Designing a minibinder against a chalcone isomerase domain-containing protein

The target was a chalcone isomerase domain-containing protein from Pseudomonadota.

Target sequence: MNRRHLTCLLAATPFLPLLAQAQGMELAGVKYPPSVQVGGATLQLNGAGIRYKFVKVYTAGLYLTAKATTTDAVLANTGAKRMHVVMLRDIDANELGKLFTRGMQDNTEKAEFLKMIPGTIRMSDIFSAQKKLVAGDAFSVDWVPGTGTVISVNGKATGQPIVEPEFYSGLMRIWLGKSPAEATLKAALLGKPQGSDGN

Starting binder: MEEIIEELQEIVDELYSIAMALLRIYQALGEIGSPEAKKLMKIIEDIYMDVGDVMFKVDDLKYRVEGDFEPASF

Predicted structure:
Amino acid sequence: MNRRHLTCLLAATPFLPLLAQAQGMELAGVKYPPSVQVGGATLQLNGAGIRYKFVKVYTAGLYLTAKATTTDAVLANTGAKRMHVVMLRDIDANELGKLFTRGMQDNTEKAEFLKMIPGTIRMSDIFSAQKKLVAGDAFSVDWVPGTGTVISVNGKATGQPIVEPEFYSGLMRIWLGKSPAEATLKAALLGKPQGSDGN
Amino acid sequence: MEEIIEELQEIVDELYSIAMALLRIYQALGEIGSPEAKKLMKIIEDIYMDVGDVMFKVDDLKYRVEGDFEPASF
Repeated sequence: MNRRHLTCLLAATPFLPLLAQAQGMELAGVKYPPSVQVGGATLQLNGAGIRYKFVKVYTAGLYLTAKATTTDAVLANTGAKRMHVVMLRDIDANELGKLFTRGMQDNTEKAEFLKMIPGTIRMSDIFSAQKKLVAGDAFSVDWVPGTGTVISVNGKATGQPIVEPEFYSGLMRIWLGKSPAEATLKAALLGKPQGSDGN
Repeated sequence: MEEIIEELQEIVDELYSIAMALLRIYQALGEIGSPEAKKLMKIIEDIYMDVGDVMFKVDDLKYRVEGDFEPASF
């Protein structure tokens, strides 16, 4: 064994966990573990928050391979990603599809949005098959390198992967774009908690 | 006031149904792939964007009538 090798490992290891802030969160009774597995990669919780619209509507948590505090850093990361959403109120499939499409469209230049149309059709089909999500239902939108966007509902991957990377970037902009769903939720997903515990 | 909100919601639902039908036509034309289909796809893109713009305006109007002046979002 070389002392140089052991010293480098010990010195790096103690500070990496502190910098990663690899603690789970619990928001409105929803647990967000500090790490998850996506496509064979370990992701760390980057941040989580609550969507408010008069009442608590859903929780969301962003998982990344490396901590990011800006939208550009999230979108520049080529590794696996997960946005995990747990509904706190019911939503019809058509309303969910409409709001997702609008969020992508409002945060994407027109020419780039047109590249997202095939993915938008597939996403609409996935959500329509559910008809409705009720409080307690969850979905994830994963980027899996080499595969594409994988949408899961209640832990079950649904539909074919959506291969266009522009589609996944557009999806992330719903929460992280210039016109995000909610500014305090965007900040929370990027590591700046909303100020209350979300209970 | 609730009747107006319900009518606006019905209009938004119909516009969304139309928008999705346009996307399905777009997908079918893409599978055909002929020069004629590609021309129609470009027309469908324009119509889809116009329907979407109208739908979003009506949806925002519905929320404003409900007292929510922010644009609709997830």

All structures and changes in binding were predicted by computation, and none was confirmed by measurement.

Candidate 1. With isoleucine in place of Pro71 and phenylalanine in place of Ala72, the binder was predicted to grip the target worse than the starting design. Both residues, in the binder's tail loop, had only grazed the target. The new ring rested against target Lys53, but neighboring Ser73 lost a hydrogen bond to target Arg51, suggesting that the bulkier pair unsettled the tail.

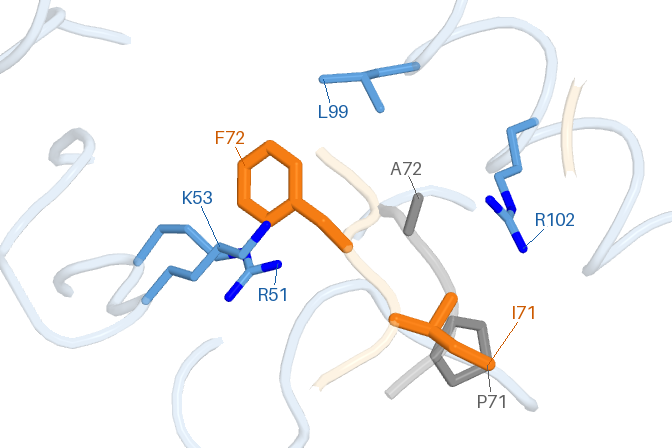
Positions 71 and 72 mutated to isoleucine and phenylalanine near target Arg51, Lys53, Leu99 and Arg102, with old side chains gray, new ones orange and target residues blue. Each close-up shows one of several predicted models, with close polar atoms joined by dashes; a bond that most other predictions lack is treated as absent in the text.

Candidate 2. The variant with asparagine in place of Gln9 and isoleucine in place of Met20 looked like a better binder in the prediction. Both sat in the first helix. Position 9 made no lasting contact either way, while isoleucine settled against target Ser124, which methionine had only brushed. Neither mutation could be credited alone, and both were carried forward.

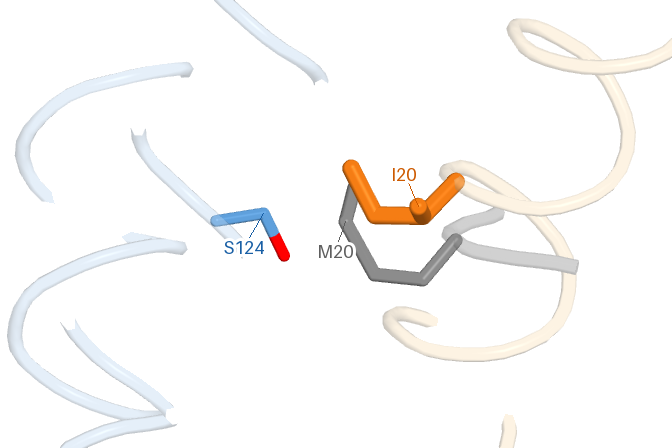
Isoleucine in place of Met20, beside target Ser124.

Candidate 3. The mutation was glutamate in place of Asp60, and the computed verdict was strongly destabilizing for binding. Aspartate, on the second helix, had formed a salt bridge with target Arg102. Glutamate kept the charge but lost the bridge, and the binder's Lys62 and Tyr63 let go of target Glu95. Apparently side-chain length mattered as well as charge.

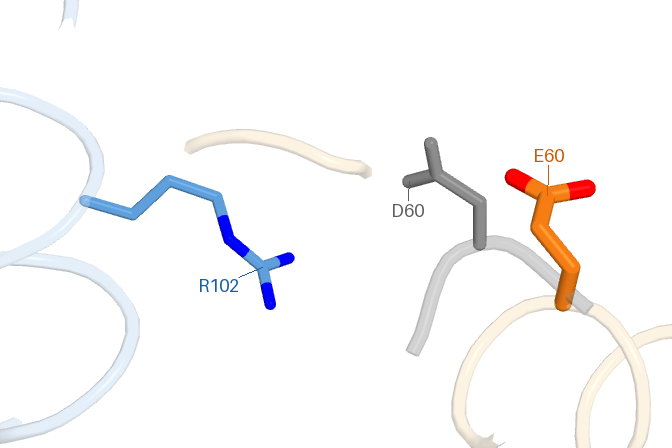
Glutamate in place of Asp60, with target Arg102.

Candidate 4. With histidine in place of Tyr16 and glutamine in place of Glu45, the modelled grip was far worse. Tyrosine had lain against target Asn94, Gly97 and Lys98 and hydrogen-bonded to target Ser124, whereas the smaller histidine made only glancing contact. On the second helix, uncharged glutamine gave up a salt bridge to target Lys110. Either loss could have contributed.

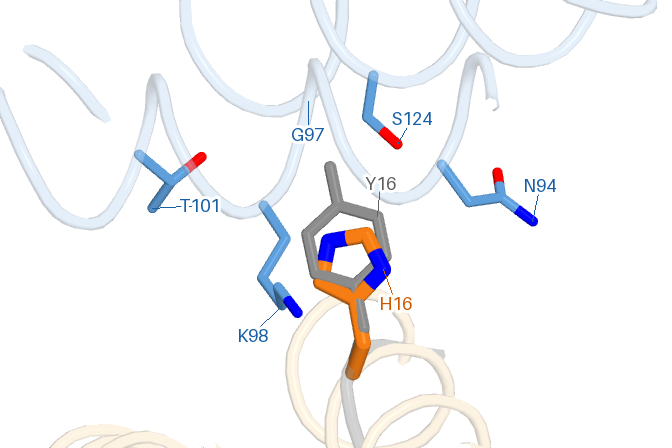
Histidine in place of Tyr16, among target Asn94, Gly97, Lys98, Thr101 and Ser124.

Candidate 5. The variant with glutamine in place of Val12 looked like a far worse binder in the prediction than the best design so far. Valine, on the first helix, had nestled against target Lys98. Glutamine hydrogen-bonded to that lysine instead, while the binder's Asp59 took over target Arg102 from Asp60. The longer, polar side chain may have disturbed this charged network.

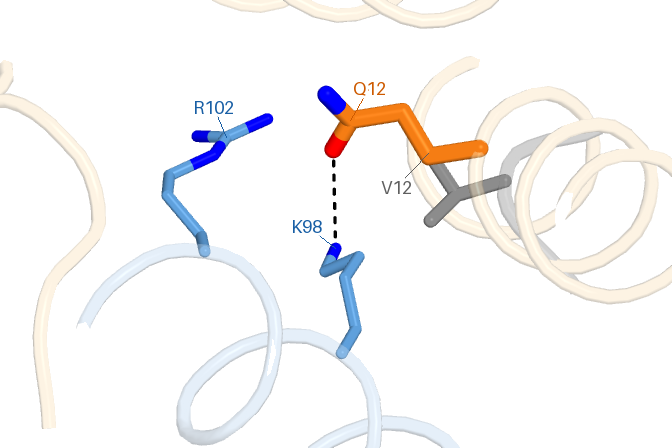
Glutamine in place of Val12, near target Lys98 and Arg102.

Candidate 6. Here we had tyrosine in place of Leu23 and tyrosine in place of Met49, a pair predicted to be strongly destabilizing for binding. Leucine, on the first helix, had fitted against target Ile117, Thr120 and Ile121, while methionine, on the second, only skimmed target Gln105. The variant could not be placed reliably on the target, so crowding at position 23 remained a guess.

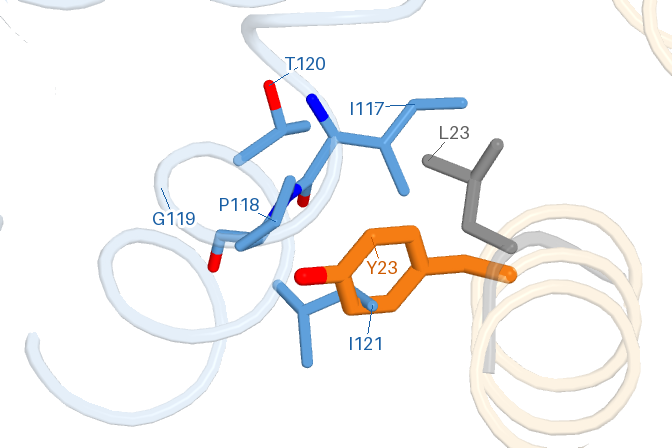
Tyrosine in place of Leu23, laid onto the earlier design's pose beside target residues Ile117 to Ile121.

Candidate 7. With proline in place of Leu23, the binder was expected to grip far worse. Proline still reached target Ile117 and Ile121 but not Thr120, and the binder's Val12, Ile20 and Gln27 also lost contacts. Proline lacks the backbone hydrogen that a helix needs, so it probably distorted the first helix.

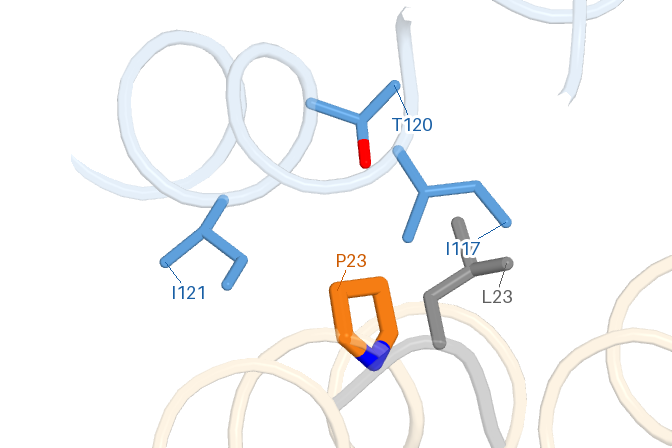
Proline in place of Leu23, with target Ile117, Thr120 and Ile121.

Candidate 8. The variant with threonine in place of Gly52 looked, by computation, like a better binder than the best design so far. Glycine, midway along the second helix, had offered no side chain. Threonine hydrogen-bonded to target Gln105, and the binder's Phe56 gained contact there too. A small polar group seemed to suit this unused space, and the mutation was kept.

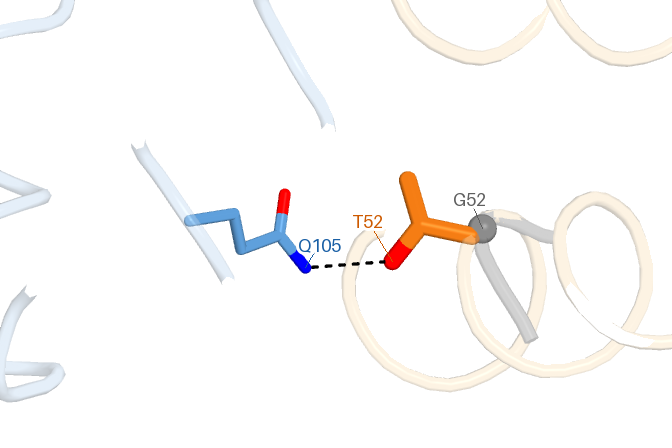
Threonine in place of Gly52, beside target Gln105.

Candidate 9. The mutations were glutamate in place of Asp46 and glycine in place of Phe74, and the predicted effect was destabilizing for binding. Position 46, on the second helix, kept its salt bridge to target Lys110. The terminal phenylalanine had filled a largely hydrophobic target pocket that included Tyr58, Met87, Leu96, Phe100 and Trp175. Glycine left it empty, and the binder's Asp68 and Ser73 lost polar contacts, making the missing anchor the likelier cause.

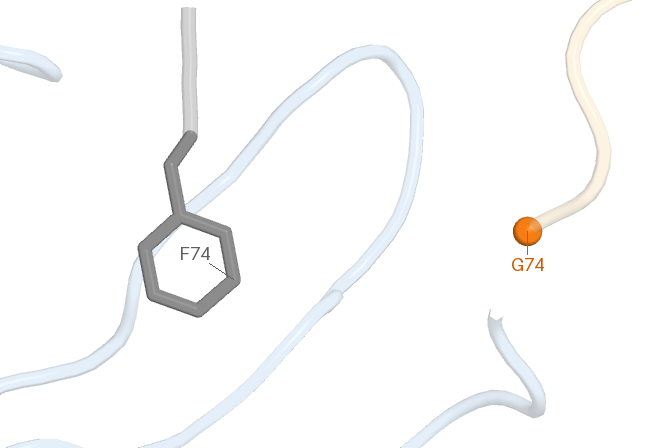
Glycine in place of Phe74, with the old binder laid onto the new pose and no target residue close enough to draw.

Candidate 10. With glutamate in place of Gln27 and aspartate in place of Phe69, the computed grip was about the same. Late in the first helix, glutamate traded contact with target Pro118 for a salt bridge to target Arg122, perhaps an even exchange. Position 69, in the tail, had no settled partner before or after. Neither mutation was kept.

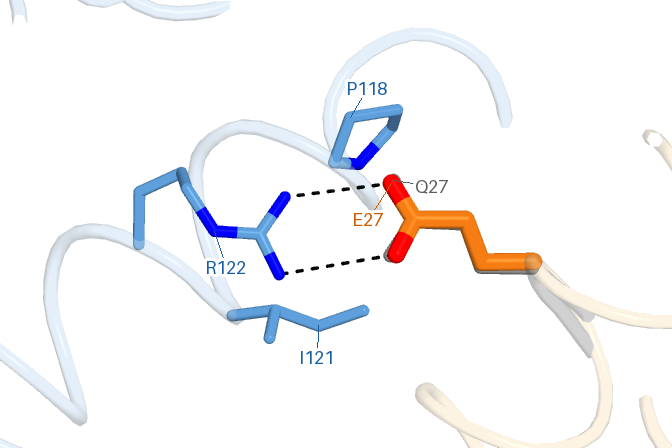
Glutamate in place of Gln27, near target Pro118, Ile121 and Arg122.

Candidate 11. The variant with glutamate in place of Val12 and isoleucine in place of Asp60 looked like a far worse binder in the model. Glutamate gained a salt bridge to target Lys98, but isoleucine could not pair with target Arg102 as aspartate had. Both positions had already proved sensitive on their own, so the blame could not be divided.

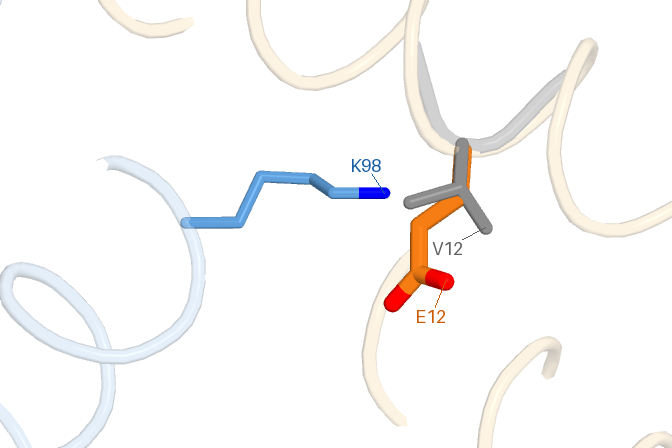
Glutamate in place of Val12, beside target Lys98.

Candidate 12. Next came alanine in place of Val12 and phenylalanine in place of Met49, together predicted to be stabilizing for binding. Alanine still touched target Lys98, which now also hydrogen-bonded to the binder's Asn9 and formed a salt bridge with its Asp13, perhaps because they had more room. Methionine had leaned only on target Lys110, while the ring also covered Gln105, Phe113 and Leu114. The binder's Glu45 lost its salt bridge, but the pair gave the new best design so far.

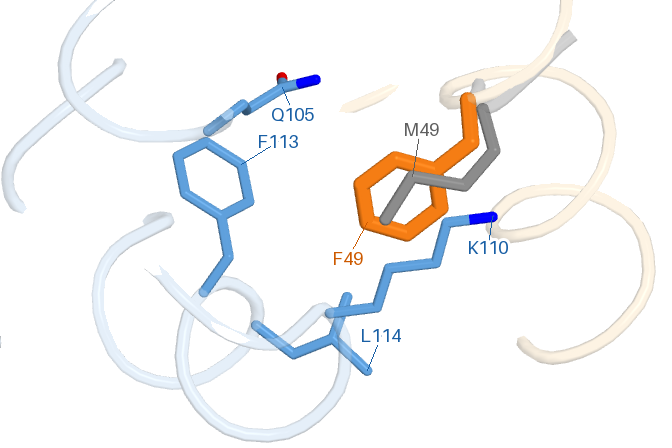
Phenylalanine in place of Met49, with target Gln105, Lys110, Phe113 and Leu114.

Candidate 13. With phenylalanine in place of Tyr16, the binder was predicted to grip about the same. The ring stayed against target Gly97 and Lys98 but lost Asn94 and the hydrogen bond to Ser124. The hydroxyl therefore seemed dispensable, although tyrosine was retained.

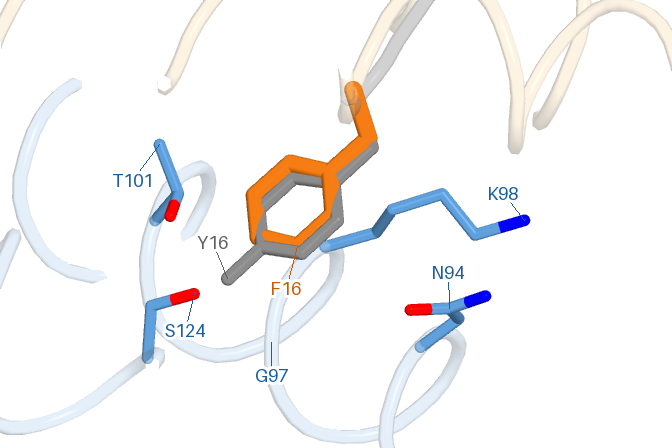
Phenylalanine in place of Tyr16, among target Asn94, Gly97, Lys98, Thr101 and Ser124.

Candidate 14. The variant with valine in place of Gln27 and aspartate in place of Phe49 looked like neither a better nor a worse binder in the prediction. Valine only grazed target Ile121, where glutamine had rested. Aspartate exchanged the ring's broad contact for a salt bridge to target Lys110, which may have compensated. Neither was adopted.

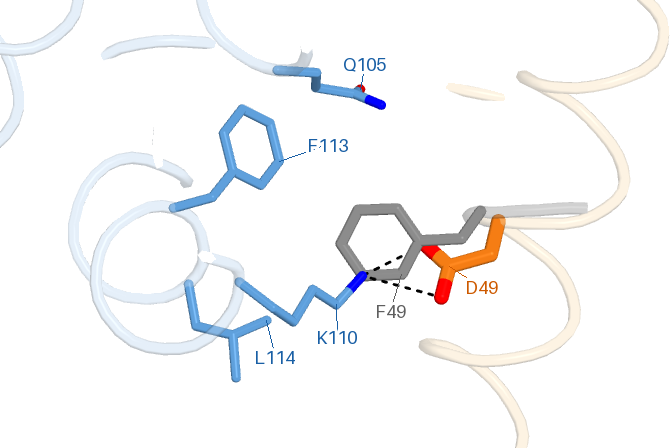
Aspartate in place of Phe49, near target Gln105, Lys110, Phe113 and Leu114.

Candidate 15. The mutations were tyrosine in place of Phe49 and glycine in place of Ala72, and the computed verdict was neutral for binding. Tyrosine held target Gln105 and Lys110 but left Phe113 and Leu114, while position 72 remained marginal. Both were set aside, but this tolerance pointed to position 23 as the likelier trouble in candidate 6.

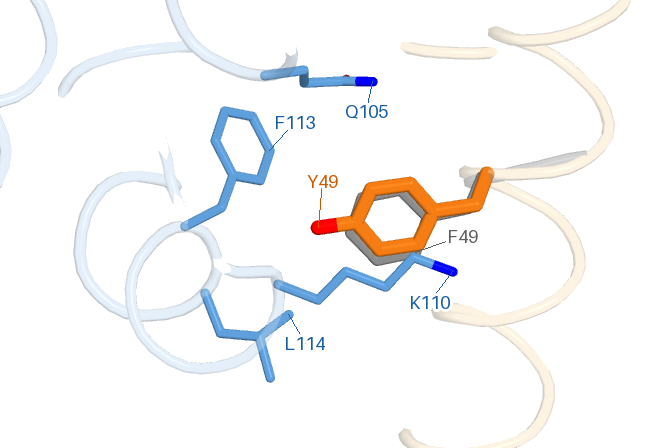
Tyrosine in place of Phe49, near target Gln105, Lys110, Phe113 and Leu114.

Candidate 16. With methionine in place of Ile20 and glutamate in place of Gln27, the expected grip was about the same. Methionine kept target Ser124 and added Thr120, while glutamate lay against target Ile121 as glutamine had. Neither was kept, and the result cautioned against crediting isoleucine alone for candidate 2.

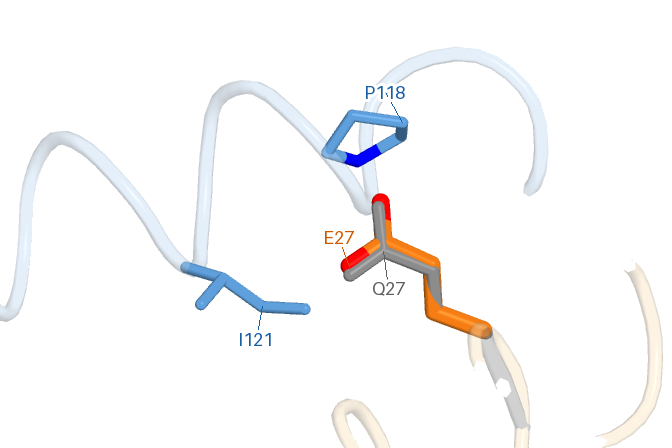
Glutamate in place of Gln27, with target Pro118 and Ile121.

Candidate 17. The variant with glutamate in place of Asn9 and glutamate in place of Gln27 looked, in the model, like neither a better nor a worse binder. Position 9 lost its hydrogen bond to target Lys98 and put a negative charge near target Asp92 and Glu95, while position 27 gained a salt bridge to target Arg122. These effects may have cancelled, and the best design so far stood.

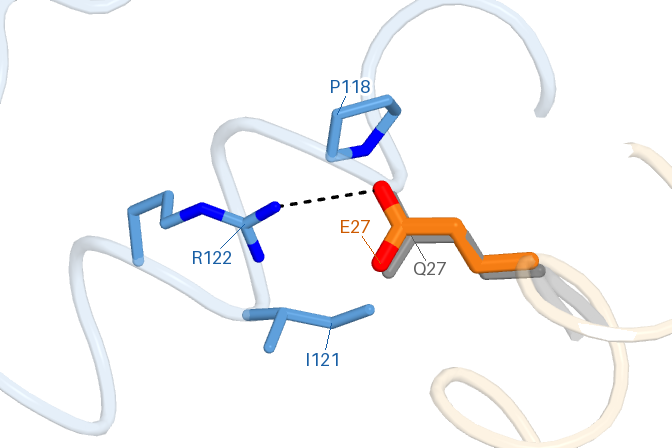
Glutamate in place of Gln27, near target Pro118, Ile121 and Arg122.

Candidate 18. The mutation was isoleucine in place of Phe49, and it was predicted to be neutral for binding. Isoleucine gave up the ring's contacts and merely brushed target Gln105, but the binder's Glu45 recovered its salt bridge to target Lys110, possibly offsetting the loss. Phenylalanine stayed, though it was evidently not essential.

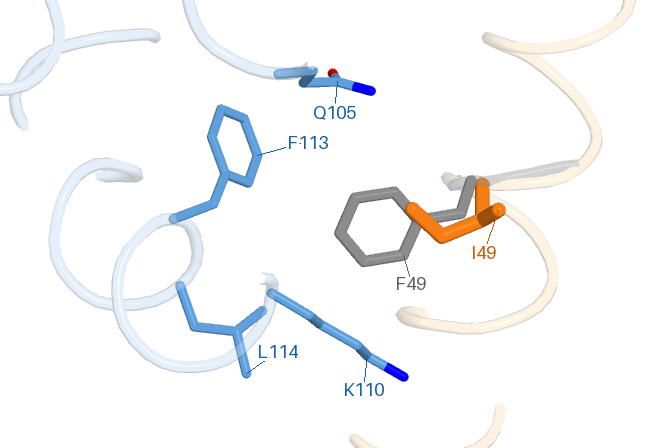
Isoleucine in place of Phe49, near target Gln105, Lys110, Phe113 and Leu114.

The best design overall was candidate 12, which carried Asn9, Ala12, Ile20, Phe49 and Thr52. It was predicted to bind far better than the starting design, with a confidently modelled interface.

Final binder: MEEIIEELNEIADELYSIAIALLRIYQALGEIGSPEAKKLMKIIEDIYFDVTDVMFKVDDLKYRVEGDFEPASF

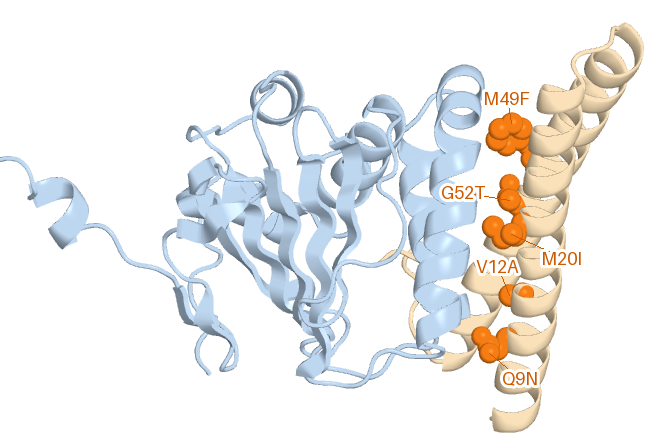
The final complex, with the target pale blue, the binder pale orange and side chains that differ from the start as orange spheres.

So what did this target want? On the binder's first helix, the predictions favored a small nonpolar residue at 12 beside target Lys98, tyrosine or phenylalanine at 16, and leucine at 23 against target Ile117 and Ile121. On the second helix, they favored threonine at 52 to hydrogen-bond with target Gln105, and aspartate at 60 to pair with target Arg102. In the tail, they favored phenylalanine at 74 to fill the hydrophobic pocket. Positions 27 and 49 accepted varied chemistry, and extra salt bridges from them brought no clear predicted gain.

The predictions argued against glutamine at 12, proline at 23 and even the conservative glutamate at 60. Less certainly, because these came in pairs, they also disfavored glutamate at 12, histidine at 16, tyrosine at 23, isoleucine at 60, added bulk at 71 and 72, and removal of the terminal ring.